The target is a glyoxalase/bleomycin resistance protein/dioxygenase from Bacillales.

Target sequence: MGKIKGSSIILLVKDIIQSSEFYRDLLGFDYEEIGLDEMKHVHVSRDQLTFILHPASKSADVRPLSSLQGGPQWDAFAYSDTIDLLFNEFKAKDVEIVYGLYLDPHWNEFAIRDRDGYVIAFGGKASN

Starting minibinder sequence: GLEDLKRRLPPELFNRINDFFEIALAIIRFNKQNPGTSAEELEGIFDAKVRIIKALARENLSSYEGFSDEVLDEFTAYYRGRVRELIAQR

This is the structural model for those sequences.
């Protein structure tokens, strides 16, 4: 039987260089440039979370779903077993926290906003 | 159940609250697949998500006509039943 080995979501970004640096320097992602010259796409990844950053033709085309009236609360949700450590890491880098940190014996959660306005929520069970 | 809430609430308010709870249900399904996760642990995850949902709804949705803590409690009761059904499928 065939298998699906993963997925990657494409995010339109206003400035491919600045967005790539945000993911690398503030969020700790690795990145790989794909394509030629000014039309490069950048693959950013950390652990099992992967995005493809694609430059927008116009800044106005960058419209995170979470920013739309009536839109969802998050643009992406990622699971982690070390939510408190991840939060402290992002907070120390001055990443914008949208909500949280919520700590509970069963479930921890917080959300950030990236440079282009995309909201990424992180949630998971507490480590033993 | 939810049909009464859907009729009583503005569609956008109903959809926003319902989406919070459907995501919570998805999280319960995800954790249920992990070997060794007990029914008590799954109930605890749901309880924690309910606290977060209520806080976010009060912060972001309280200006909508028809919003109330009673509405949030009605959604919670409905989705707790859904969670218990999932747990019972073990």

However plausible they look, the structures and binding effects described here are computed predictions, and none has been measured.

After Ile27 to Val and Ala55 to Asp, does the binder bind the target more or less avidly? Ile27, on its second helix, rests against target Phe77, Tyr79 and Trp107, while Ala55, on its third, touches target Tyr102.

Result: More avidly, by prediction, and this candidate becomes the parent sequence on which further substitutions are made. The smaller Val27 keeps the same aromatic neighbours, and Asp55 adds a hydrogen bond to Tyr102. That bond may help, though either substitution could be responsible.

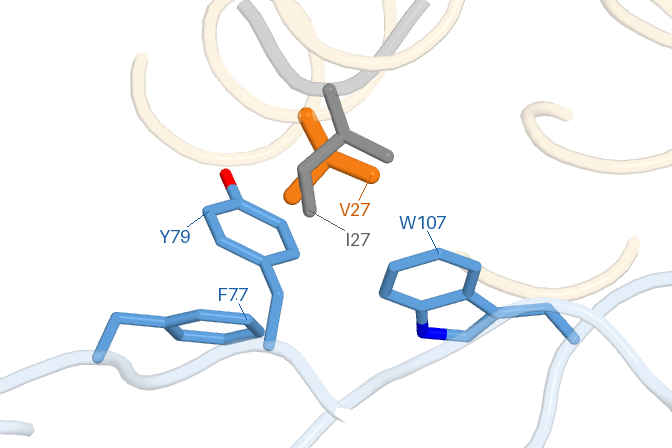
Ile27 to Val beside target Phe77, Tyr79 and Trp107, with the old side chain gray, the new one orange and target residues blue. The close-ups each come from a single predicted structure, whose polar contacts are dashed; the discussion ignores those that don't recur across predictions.

Hypothetically, would Phe30 to Tyr and Asn34 to Asp make binding worse or better? Phe30 lies against target Tyr79, and Asn34, in a binder loop, has no steady partner.

Result: Better, as modelled, and both substitutions join the parent sequence. Tyr30 stays on Tyr79, while Asp34 forms a salt bridge with target Lys125. The new charge pair is a plausible reason, although it is not tested alone.

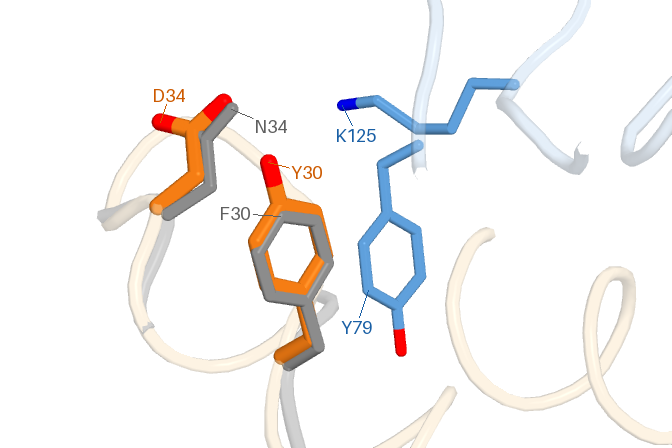
Phe30 to Tyr and Asn34 to Asp, with target Tyr79 and Lys125.

How would you describe the impact of Lys49 to Tyr and Ile52 to Val, both on the third helix? Lys49 touches target Trp107 and forms a salt bridge with Glu109; Ile52 meets target Tyr102 and Glu109.

Result: Strongly negative, the prediction says, so the parent sequence stands. Tyr49 touches both of the lysine's partners and hydrogen-bonds to Glu109, but cannot pair with its charge. Val52 reaches only Tyr102. These losses probably outweigh a new contact between binder Ala48 and Trp107.

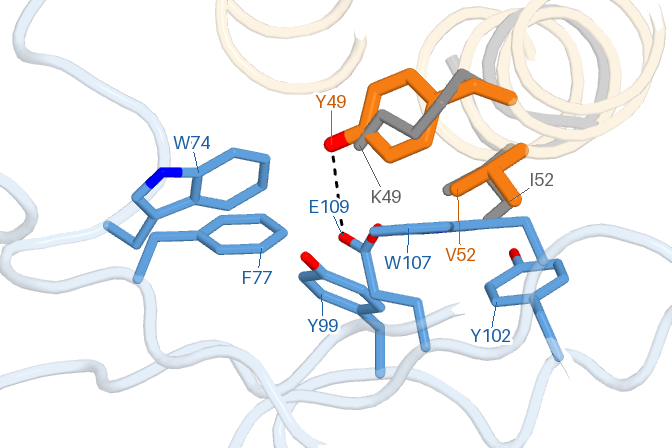
Lys49 to Tyr and Ile52 to Val, with target Tyr102, Trp107 and Glu109.

Imagine a candidate that differs from the parent sequence only by Phe20 to Arg and Leu56 to Phe. Phe20 currently touches target Gln73 and Trp74, and Leu56 touches target Tyr99. How would affinity compare?

Result: Lower predicted affinity, and neither is kept. Arg20 retains only Gln73, and Phe56 trades Tyr99 for Gln73. Binder Ala48 gains target Trp107, but binder Glu12 and Val27 lose target Gly70 and Phe77, respectively. The added charge or the bulkier ring may unsettle the fit.

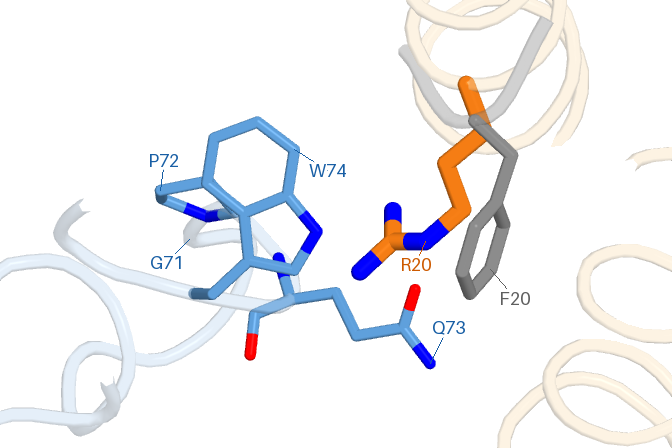
Phe20 to Arg, with target Pro72, Gln73 and Trp74.

After Tyr30 to Phe and Arg51 to Lys, does the binder hold on more or less avidly? Tyr30 sits against target Tyr79, while Arg51 only grazes target Asp104.

Result: Apparently neither; predicted binding looks unchanged, and the parent sequence stays. Phe30 keeps the ring contact, and Lys51 is just as marginal. This suggests that the hydroxyl of Tyr30 adds little.

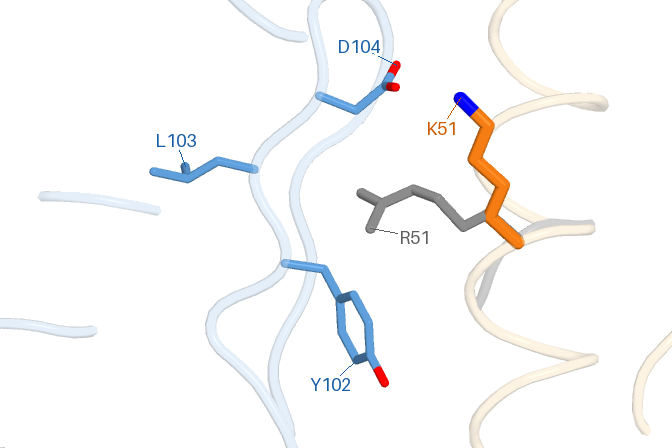
Arg51 to Lys, with target Tyr102, Leu103 and Asp104.

Would Ala48 to Val and Ile52 to His make this a worse binder or a better one? Ala48 touches target Asp104, and Ile52 lies against target Tyr102 and Glu109.

Result: Worse, by prediction, so both are set aside. Val48 adds target Trp107, and His52 hydrogen-bonds to Asp104 while keeping Tyr102. However, His52 gives up Glu109, and binder Asp55 loses its hold on Tyr102. The new contacts seem not to repay those they displace.

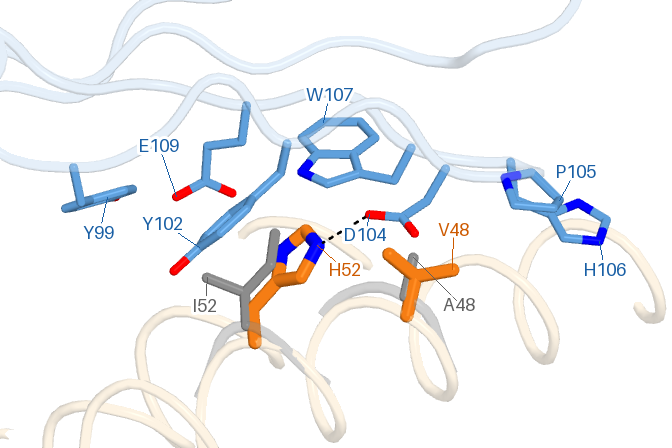
Ile52 to His and Ala48 to Val, with target Tyr102, Asp104, Trp107 and Glu109.

What impact would you expect from Ile52 to Val alone? It trims one carbon from the side chain that spans target Tyr102 and Glu109.

Result: Negative, as computed, and Ile52 stays. Valine keeps Tyr102 but falls short of Glu109. Both amino acids are branched and hydrophobic, so isoleucine's extra reach is probably what counts.

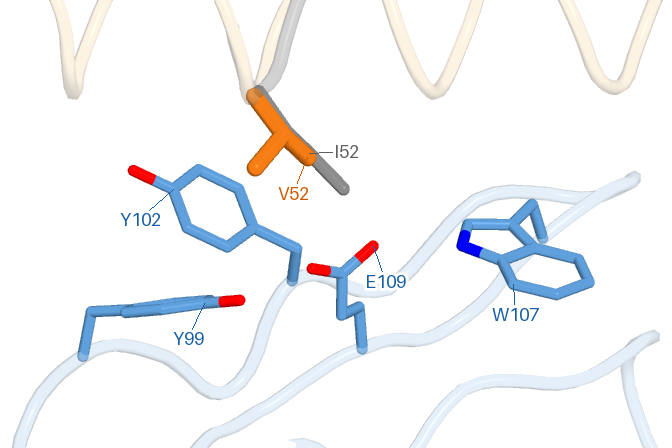
Ile52 to Val, with target Tyr99, Tyr102, Trp107 and Glu109.

Picture the parent sequence with Phe20 to Met and Ile23 to Thr, both on the second helix. Phe20 contacts target Gln73 and Trp74; Ile23 contacts target Trp74 and Phe77. How would affinity compare?

Result: Comparable predicted affinity, and neither is adopted. Met20 keeps only Gln73 and Thr23 only Trp74, while binder Glu12 and Val27 part from target Gly70 and Phe77. The contacts do not explain why these losses cost so little.

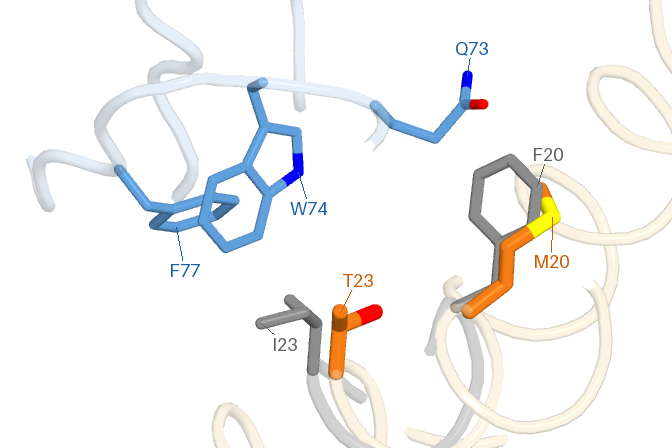
Phe20 to Met and Ile23 to Thr, with target Gln73, Trp74 and Phe77.

After Val27 to Tyr, is the target bound more or less avidly? Val27 now nestles against target Phe77 and Trp107.

Result: Far less avidly, in the model, so Val27 remains. Tyr27 touches both and also target Tyr79, but binder Glu12 loses target Gly70 and binder Phe20 loses target Trp74. The large ring may prop the second helix away from the target.

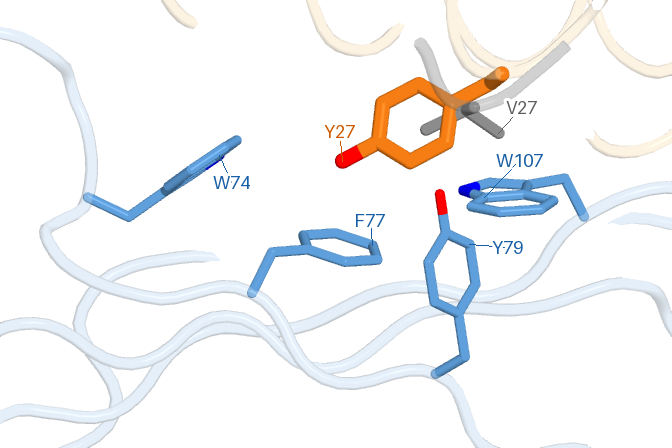
Val27 to Tyr, with target Trp74, Phe77, Tyr79 and Trp107.

Hypothetically, would Asp34 to Asn and Asp55 to Phe leave binding worse or better? Asp34 pairs with target Lys125, and Asp55 hydrogen-bonds to target Tyr102.

Result: Much worse, by prediction, and both aspartates stay. Neutral Asn34 scarcely reaches Lys125, and Phe55 touches Tyr102 without a hydrogen bond. Losing these polar interactions probably explains the drop, though their shares cannot be separated.

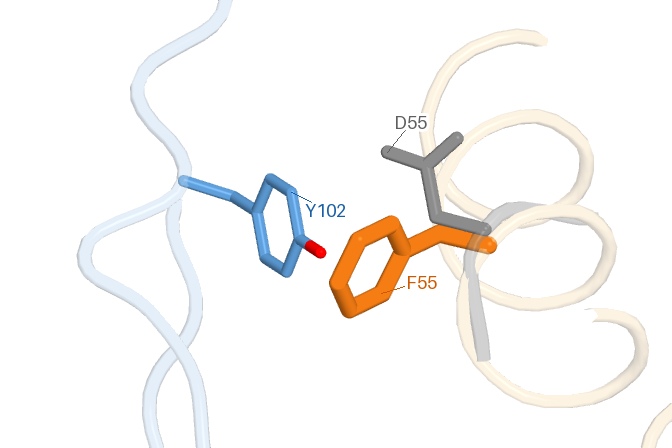
Asp55 to Phe, with target Tyr102.

How would you describe the effect of Ala26 to Tyr and Asp55 to Tyr? Ala26 only brushes target Tyr79, while Asp55 rests on target Tyr102 and hydrogen-bonds to it.

Result: Strongly negative, as modelled, so the parent sequence is retained. Tyr26 still hardly meets Tyr79, Tyr55 keeps the contact but not the bond, and binder Val27 loses target Phe77. A ring again looks like a poor replacement for Asp55, though Tyr26 may contribute.

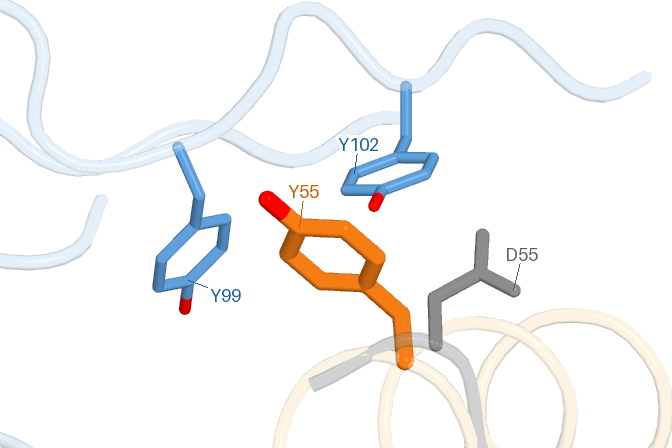
Asp55 to Tyr, with target Tyr99 and Tyr102.

Imagine a candidate whose only changes are Ile52 to Arg and Asp55 to Met. Ile52 touches target Tyr102 and Glu109, and Asp55 hydrogen-bonds to that same tyrosine. How would its affinity compare?

Result: Far lower predicted affinity than the parent sequence, which stands. Both new residues touch Tyr102, but the hydrogen bond is gone, and Arg52 loses Glu109 despite their opposite charges. Binder Glu12 and Phe20 also lose target Gly70 and Trp74. Long, flexible side chains may fit poorly here.

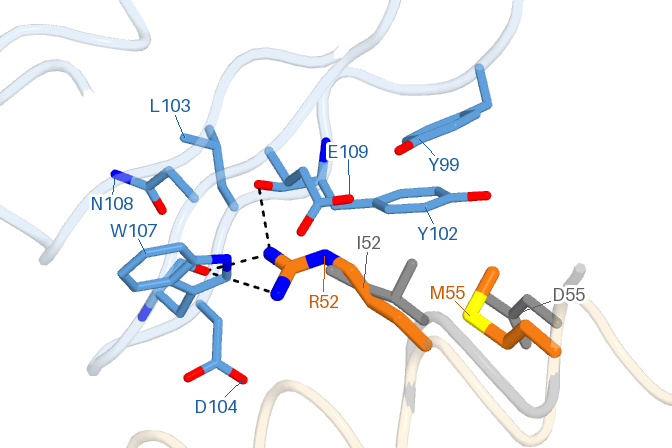
Ile52 to Arg and Asp55 to Met, with target Tyr102, Asp104, Trp107 and Glu109.

After Arg16 to Gln, does the binder bind more or less avidly? Arg16, on the second helix, leans on Gly70 in a target loop.

Result: Apparently neither; computed binding is about the same, and Arg16 stays. Gln16 also touches Gly70, although binder Glu12 loses its hydrogen bond to that residue's backbone. Neither this bond nor the arginine's charge seems essential.

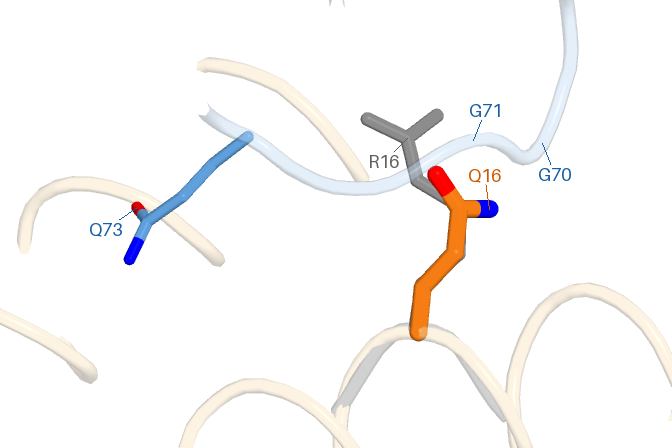
Arg16 to Gln, with target Gly70, Gly71 and Gln73.

Would Ala26 to Tyr together with Ile52 to Val make binding worse or better? Ala26 is just within reach of target Tyr79, and Ile52 contacts target Tyr102 and Glu109.

Result: Worse, the prediction says, and neither is carried forward. Tyr26 remains peripheral and Val52 loses Glu109. Binder Ala48 gains target Trp107, while binder Glu12 and Phe20 lose target Gly70 and Trp74. Val52 is unfavorable by itself, so it could account for the decline.

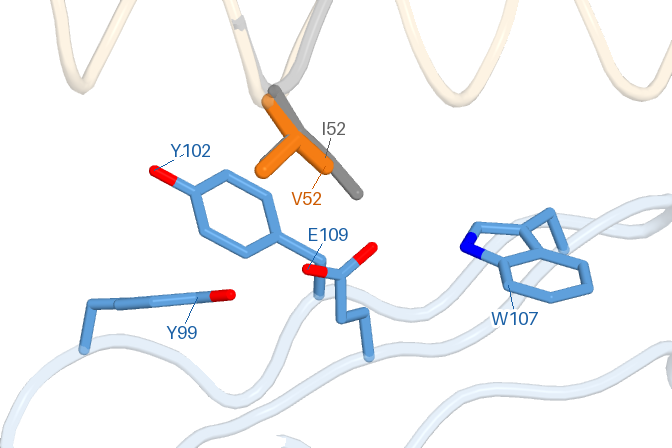
Ile52 to Val, with target Tyr99, Tyr102, Trp107 and Glu109.

What is the impact of Tyr30 to Phe and Gly44 to Lys? Tyr30 lies on target Tyr79, and Gly44, on the third helix, makes only faint contact with target Asp104 and His106.

Result: Negligible, by prediction, so the parent sequence holds. Phe30 keeps Tyr79, and Lys44 settles against His106. Either ring seems to serve at position 30, and the added contact brings no evident benefit.

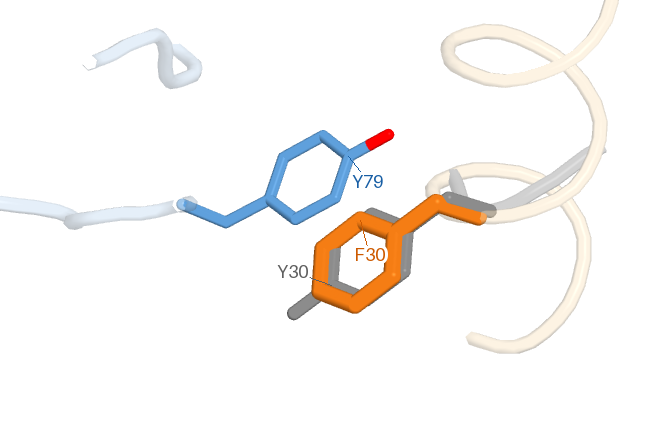
Tyr30 to Phe, with target Tyr79.

Imagine a version that differs from the parent sequence only by Ile23 to Asn. Ile23 presses against target Trp74 and Phe77. How would its affinity compare?

Result: Higher predicted affinity, and this candidate becomes the parent sequence. Asn23 touches the same rings, so the contacts do not explain the gain. An amide can sit favorably against aromatic rings, but here that is only a possibility.

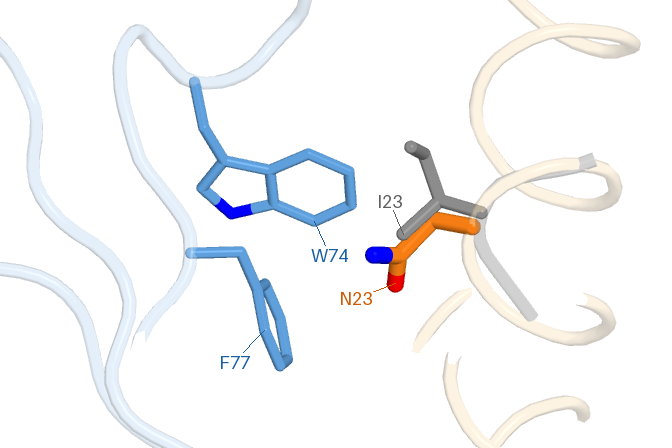
Ile23 to Asn, with target Trp74 and Phe77.

The best candidate overall combines Ile23 to Asn, Ile27 to Val, Phe30 to Tyr, Asn34 to Asp and Ala55 to Asp. It is predicted to bind far better than the start, with a confidently modelled interface.

Final sequence: GLEDLKRRLPPELFNRINDFFENALAVIRYNKQDPGTSAEELEGIFDAKVRIIKDLARENLSSYEGFSDEVLDEFTAYYRGRVRELIAQR

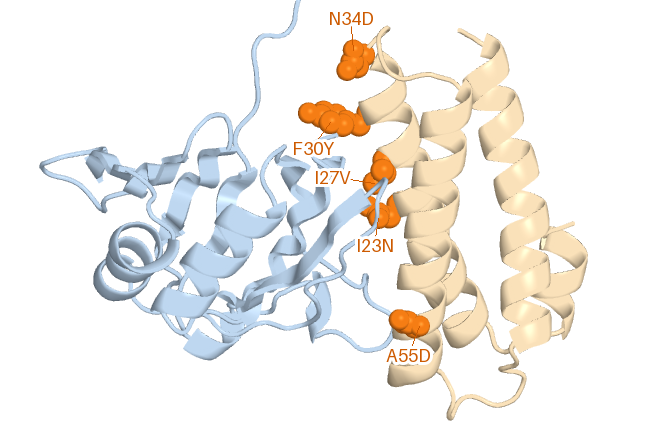
The whole final complex, with the target pale blue, the binder pale orange and the side chains that differ from the start as orange spheres.

Against target Trp74, Phe77 and Trp107, the predictions favor compact side chains on the binder's second helix: asparagine over isoleucine at 23, and valine over bulky tyrosine at 27. Either phenylalanine or tyrosine at 30 can cover target Tyr79. On the third helix they favor Ile52, which spans target Tyr102 and Glu109; every replacement tried loses the Glu109 contact.

Around this core, the favored designs match the target's charges, with binder Asp34 and Glu41 at target Lys125, and binder Lys49 at target Glu109. They also carry Asp55 beside target Tyr102, although its hydrogen bond is not evident in the final model. The evidence at 34, 49 and 55 comes from paired substitutions, and Glu41 is never varied.

Binder positions 16, 44 and 51 appear to tolerate the changes tried. The predictions argue against putting a large ring at 27, shortening Ile52, removing the charge at 34 or 49, or exchanging Asp55 for a large aromatic or hydrophobic residue.